# Tuning a minibinder against a DUF1579 protein

The target is a DUF1579 domain-containing protein from Micromonosporaceae.

Target sequence: MAQNDFDFFHGKWSVHNRRLTEDGWIEFPADCSVRGLVGGIGFVDEMTFPTLGSGGSTIGLYDSNRGLWAHYWVSTRDGVLQPPVFGTSAGEFYGDDEVDGKPVKVRYLWDVHSNDAFRWEQAFSSDGELTWETNWVMEFSRIV

Starting binder: MVTLEDLDGMSDEDLREYIREWAKSPDARLRGNPNLTPEEAERNERLRAVYREAILRLARRRR

Every structure and outcome here is a computational prediction, not a laboratory measurement.

## Step 1

Problem: Which way does affinity move with glutamate in place of Arg52, phenylalanine in place of Leu56 and valine in place of Ala59? In the binder's fourth helix, Arg52 forms a salt bridge with target Glu129, while the other two touch target Tyr94 and Phe86 respectively.

Solution: Predicted affinity drops sharply, so the starting binder remains the incumbent, our best so far. No reliable pose emerges, perhaps partly because the new glutamate repels target Glu129.

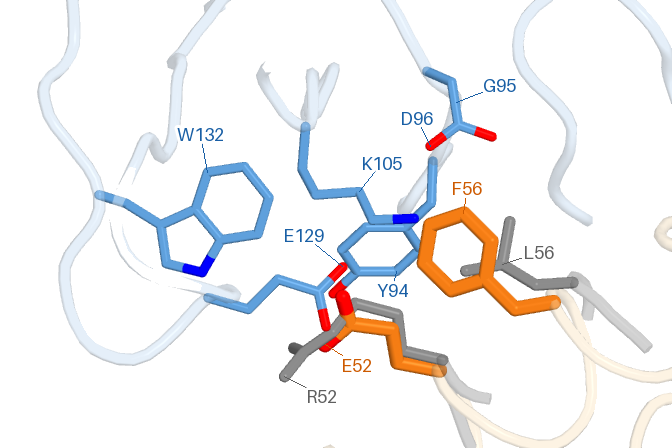
Glutamate in place of Arg52 and phenylalanine in place of Leu56 near target Tyr94 and Glu129, with old side chains gray, new ones orange and target residues blue. Only one of the repeated predictions is pictured each time, with dashes for its possible hydrogen bonds; the text counts only contacts that most of the models share.

## Step 2

Problem: Is the binder better, worse or equivalent with phenylalanine in place of Tyr51 and tyrosine in place of Arg52? Tyr51 hydrogen-bonds to target Thr88, and Arg52 lies against target Tyr94, Glu129 and Trp132.

Solution: Much worse, by prediction, with no dependable pose. Removing both a hydroxyl and a positive charge probably deprives the helix of polar anchors.

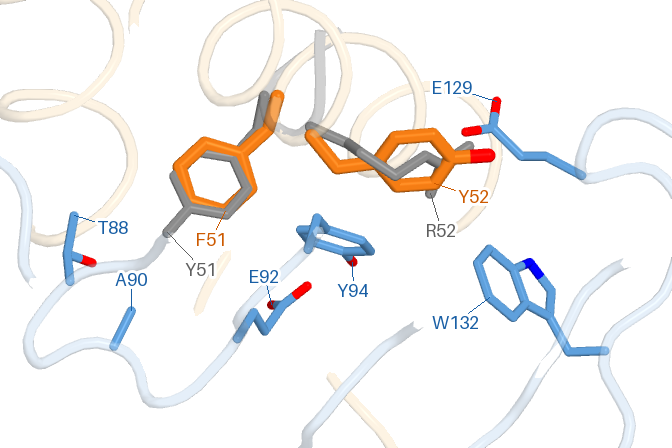
Phenylalanine in place of Tyr51 and tyrosine in place of Arg52, near target Thr88, Tyr94 and Glu129.

## Step 3

Problem: Is the binder improved by valine in place of Ile19, histidine in place of Arg48 and asparagine in place of Ala59? The originals touch target Thr88, Glu92 and Phe86 respectively.

Solution: It appears not; predicted binding worsens greatly. The binder's placement is uncertain, but mostly neutral histidine is unlikely to preserve the salt bridge to target Glu92.

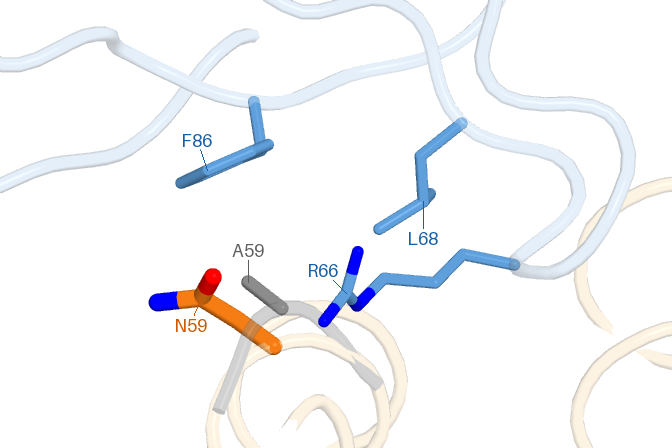
Asparagine in place of Ala59, near target Arg66, Leu68 and Phe86.

## Step 4

Problem: Would lysine in place of Ala28 and tryptophan in place of Arg61 give a better binder? The old residues only graze target Glu92 and Arg66 respectively.

Solution: No, the prediction is a worse binder, without a convincing pose. Such faint original contacts do not explain the loss.

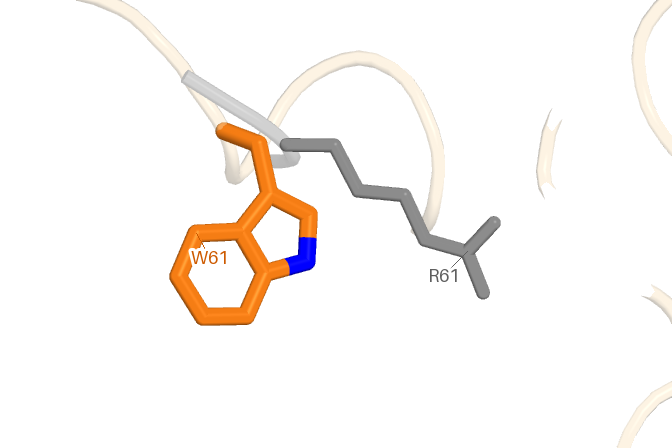
Tryptophan in place of Arg61, with no target residue close enough to draw.

## Step 5

Problem: Where does affinity go with tyrosine in place of Arg48 and isoleucine in place of Arg52? These arginines pair with target Glu92 and Glu129.

Solution: Downward, the prediction says, leaving the starting binder as incumbent. No trustworthy pose appears, plausibly because neither replacement complements the target's negative charges.

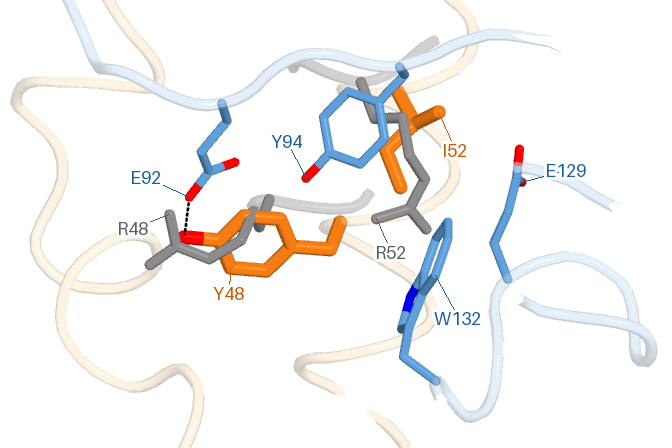
Tyrosine in place of Arg48 and isoleucine in place of Arg52, near target Glu92 and Glu129.

## Step 6

Problem: How does the binder compare with isoleucine in place of Arg16 and histidine in place of Arg20? In its second helix, Arg16 hydrogen-bonds to the backbone of target Asn65 and leans on target Arg66, while Arg20 has no lasting contact.

Solution: It is predicted to be far better and becomes the incumbent. Ile16 rests against target Arg66 and Gly67, and His20 hydrogen-bonds to that glycine's backbone. The new bond and less positive charge near target Arg66 may both help, but neither change is tested alone.

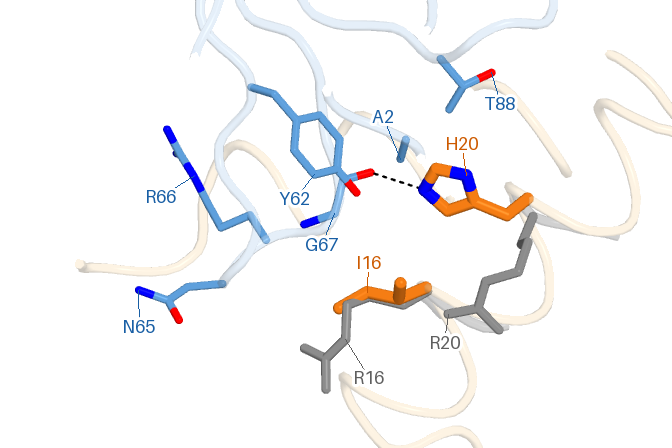
Isoleucine in place of Arg16 and histidine in place of Arg20, near target Asn65, Arg66 and Gly67.

## Step 7

Problem: Do arginine in place of Ala41, alanine in place of Leu47 and glutamine in place of Leu58 improve the binder? Only Leu58 steadily touches the target, at Leu68.

Solution: It appears so; predicted binding improves, and all three changes join the incumbent. Gln58 still touches target Leu68 and adds hydrogen bonding with target Arg66, including its backbone. That is a plausible source of the gain, though the other changes, still without steady contacts, could act indirectly. Binder Ile19 also moves from target Thr88 to Leu68.

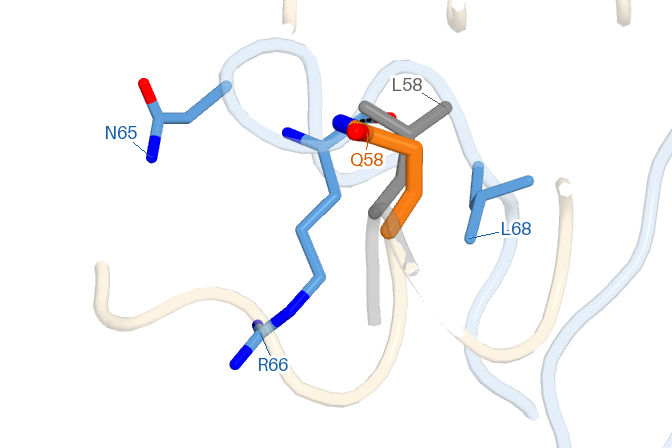
Glutamine in place of Leu58, near target Asn65, Arg66 and Leu68.

## Step 8

Problem: Would ordering glutamate in place of Asp14, tyrosine in place of Trp22 and phenylalanine in place of Gln58 give a better binder? Asp14 has no stable contact, Trp22 brushes target Glu92, and Gln58 hydrogen-bonds with target Arg66.

Solution: No, a worse binder is expected. Phe58 lies against target Arg66 and Leu68 without the hydrogen bonding, a likely cost.

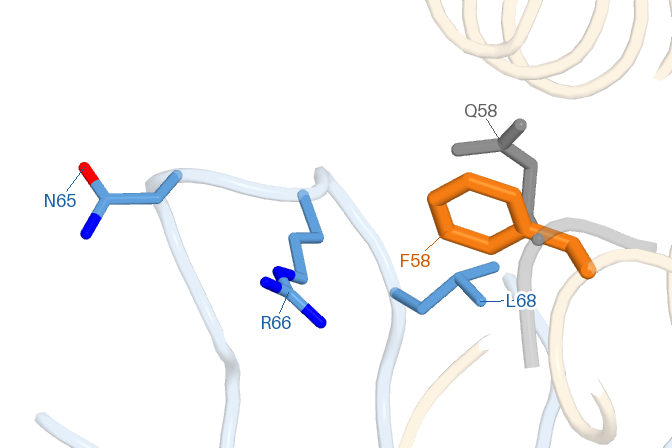
Phenylalanine in place of Gln58, near target Arg66 and Leu68.

## Step 9

Problem: How does affinity shift with serine in place of Arg52, tryptophan in place of Gln58 and phenylalanine in place of Ala59? Arg52 pairs with target Glu129, and the others hydrogen-bond with target Arg66.

Solution: Computed affinity falls steeply. The pose shifts, the hydrogen bonds from positions 58 and 59 vanish, and Ser52 offers target Glu129 a hydrogen bond instead of a salt bridge. The neighboring aromatic rings may be too bulky here.

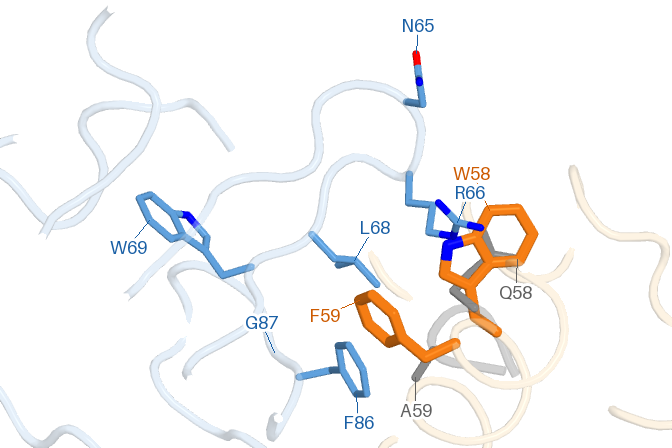
Tryptophan in place of Gln58 and phenylalanine in place of Ala59, near target Arg66, Leu68 and Phe86.

## Step 10

Problem: Is the binder better, worse or equivalent with just tyrosine in place of Trp22 and phenylalanine in place of Gln58? Trp22 skims target Glu92, while Gln58 engages target Arg66 and Leu68.

Solution: Worse, as modelled. Tyr22 settles against target Ala90, but Phe58 again lacks glutamine's hydrogen bonding. The loss in step 8 evidently does not require the change at position 14.

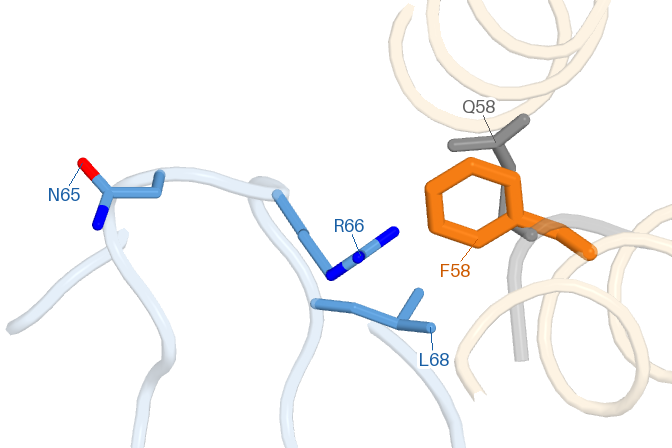
Phenylalanine in place of Gln58, beside target Asn65, Arg66 and Leu68.

## Step 11

Problem: Is the binder improved by histidine in place of Arg48, glutamine in place of Tyr51 and alanine in place of Arg62? Arg48 pairs with target Glu92, Tyr51 hydrogen-bonds to target Thr88, and Arg62 hardly reaches target Asn65.

Solution: Apparently not; modelled binding weakens. His48 hydrogen-bonds to target Glu92 without a salt bridge, and Gln51 only grazes target Thr88. Either loss could matter.

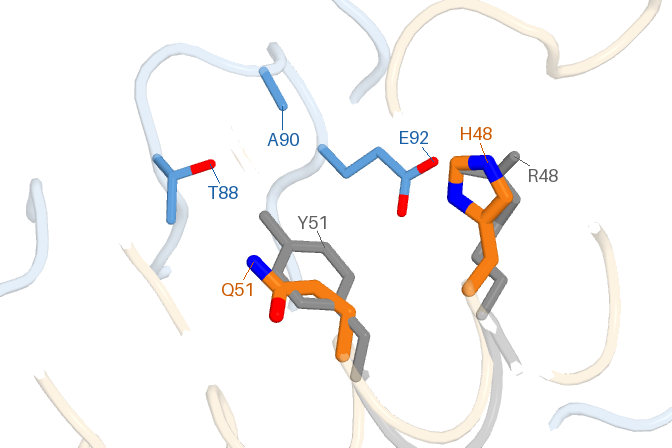
Histidine in place of Arg48 and glutamine in place of Tyr51, near target Thr88 and Glu92.

## Step 12

Problem: Would arginine in place of Lys24, isoleucine in place of Asp27 and phenylalanine in place of Gln58 beat the incumbent? Only Gln58 holds the target consistently, at Arg66 and Leu68.

Solution: No, the predicted binder is far worse. The pose shifts, and Phe58 reaches target Phe86 but loses the hydrogen bonding. Arg24 and Ile27 make no steady contact, so any part they play is probably indirect.

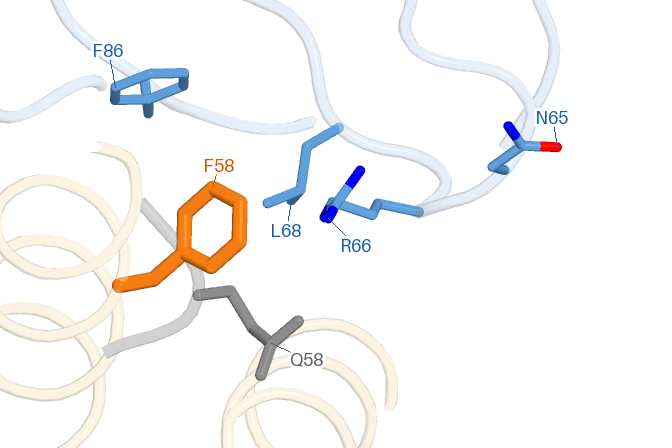
Phenylalanine in place of Gln58, near target Arg66, Leu68 and Phe86.

## Step 13

Problem: Which way does affinity go with phenylalanine in place of Ile19, lysine in place of Arg31 and glycine in place of Arg52? Ile19 touches target Leu68, the loop residue Arg31 pairs with target Glu92, and Arg52 pairs with target Glu129.

Solution: Predicted affinity plunges. Phe19 loses steady contact, the arginines' salt bridges disappear, and Lys31 sits near the like charge of target Arg119. Glycine may also loosen the helix.

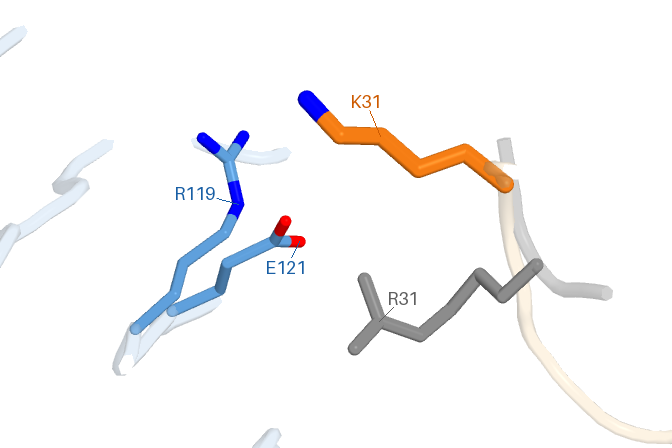
Lysine in place of Arg31 near target Arg119 and Glu121, with the old binder overlaid on the new pose.

## Step 14

Problem: Do glutamine in place of Ile16 and isoleucine in place of Gln58 make the binder better, worse or equivalent? Ile16 rests on target Arg66 and Gly67, and Gln58 hydrogen-bonds with that arginine.

Solution: Worse, according to the prediction. Gln16 bonds to the backbone of target Asn65 but leaves Gly67, while Ile58 packs without hydrogen bonding. This target loop seems to prefer the incumbent's arrangement of polar and nonpolar partners.

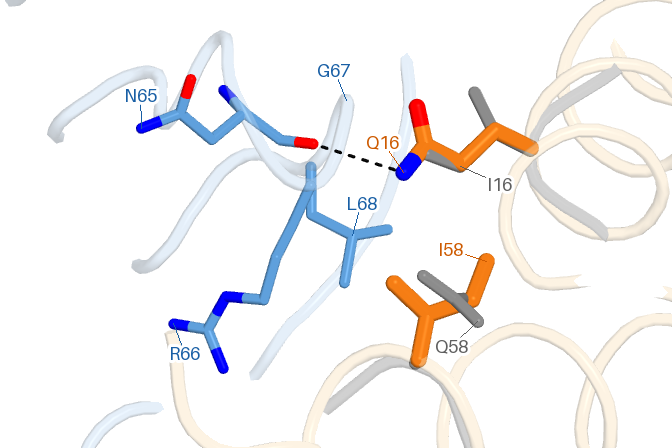
Glutamine in place of Ile16 and isoleucine in place of Gln58, near target Asn65 through Leu68.

## Step 15

Problem: Is the binder improved by serine in place of Ile16, serine in place of Ala59 and glutamate in place of Arg61? All three contact target Arg66, and Arg61 also bonds to the backbone of target Asn65.

Solution: It seems not; computed binding is much weaker. Ser59 keeps alanine's contacts, whereas Ser16 and Glu61 scarcely reach the target, making them the likelier causes.

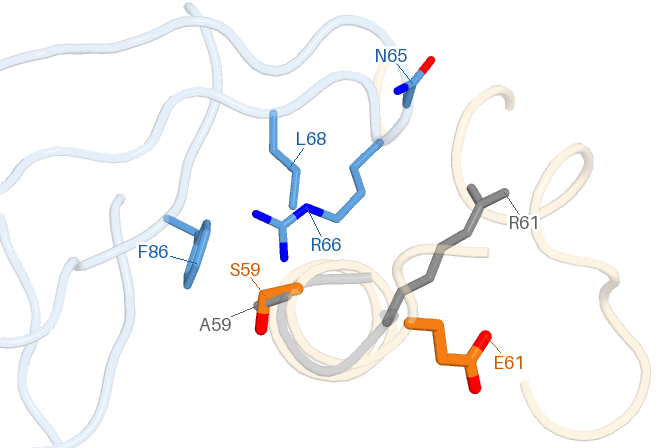
Serine in place of Ala59 and glutamate in place of Arg61, near target Asn65, Arg66 and Phe86.

## Step 16

Problem: Would methionine in place of Ile19 and valine in place of Ala23 yield a better binder? Ile19 sits against target Leu68, and Ala23 lightly touches target Thr88 and Ala90.

Solution: No, a far worse one is predicted. Met19 still meets target Leu68 and Val23 rests on target Ala90, so the contacts do not explain the drop.

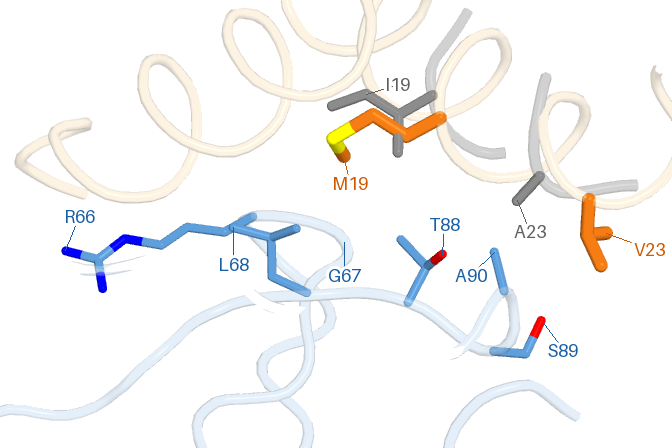
Methionine in place of Ile19 and valine in place of Ala23, near target Leu68, Thr88 and Ala90.

## Step 17

Problem: How does affinity respond to threonine in place of Arg48, glutamine in place of Ile55 and valine in place of Ala59? Arg48 pairs with target Glu92, Ile55 nestles among target Leu68, Phe86 and Tyr94, and Ala59 meets target Arg66 and Phe86.

Solution: Expected affinity drops heavily. Val59 retains its contacts, but Thr48 disengages and Gln55 keeps only target Leu68. Losing both a salt bridge and hydrophobic packing probably hurts.

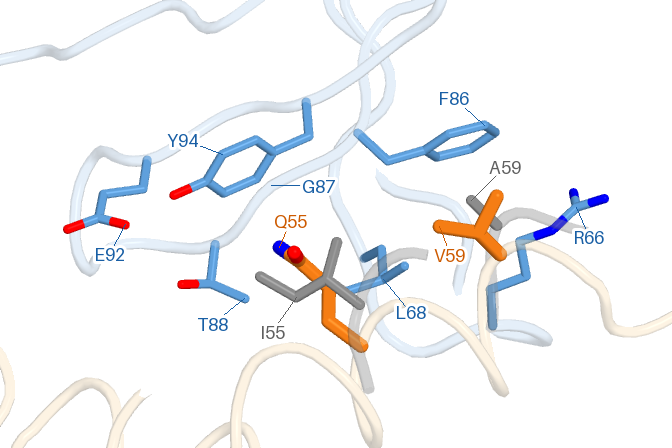
Glutamine in place of Ile55 and valine in place of Ala59, near target Leu68, Phe86 and Tyr94.

## Step 18

Problem: Is the binder better, worse or equivalent with lysine in place of Arg48 and histidine in place of Tyr51? The originals bond with target Glu92 and Thr88 respectively.

Solution: It is predicted to be worse. Both replacements only brush those partners, suggesting that reach and geometry matter alongside charge and polarity.

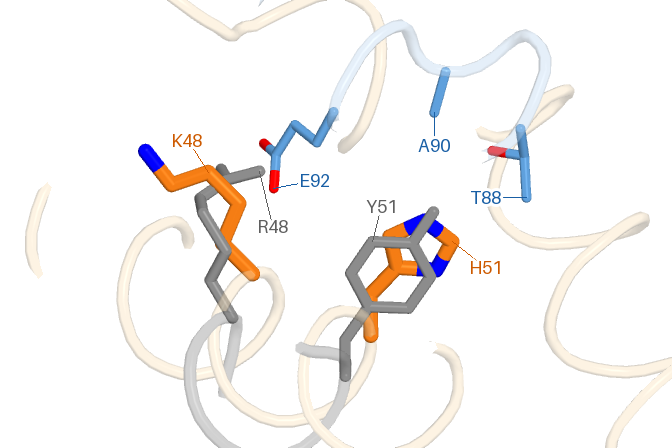
Lysine in place of Arg48 and histidine in place of Tyr51, near target Thr88 and Glu92.

## What this target wants

The best design comes from step 7 and is predicted to bind far better than the start. It carries Ile16 and His20 from step 6, plus Arg41, Ala47 and Gln58.

Final binder: MVTLEDLDGMSDEDLIEYIHEWAKSPDARLRGNPNLTPEERERNERARAVYREAILRQARRRR

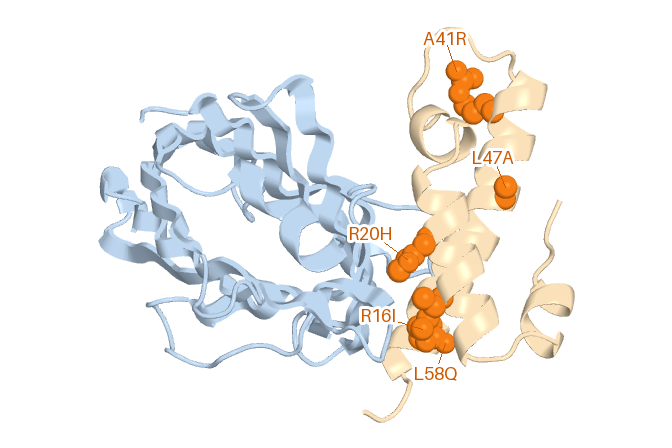
The final complex, with the target pale blue, the binder pale orange and side chains that differ from the start as orange spheres.

The predictions favor a hydrophobic center on the target's strands: binder Ile55 against target Leu68, Phe86 and Tyr94, flanked by binder Ile19 and a small Ala59. Around it they favor long polar side chains, with binder Arg31 and Arg48 pairing with target Glu92, binder Arg52 with target Glu129, and binder Tyr51 hydrogen-bonding to target Thr88.

Along target Asn65 to Gly67, the preferred binder offers nonpolar Ile16 and uses His20, Gln58 and Arg61 to hydrogen-bond to the target's backbone.

The predictions disfavor designs that replace the salt-bridging arginines or Tyr51, put aromatic or aliphatic side chains at position 58, or disturb positions 19, 55 and 59. Because every step combines changes, each single-position preference remains an inference.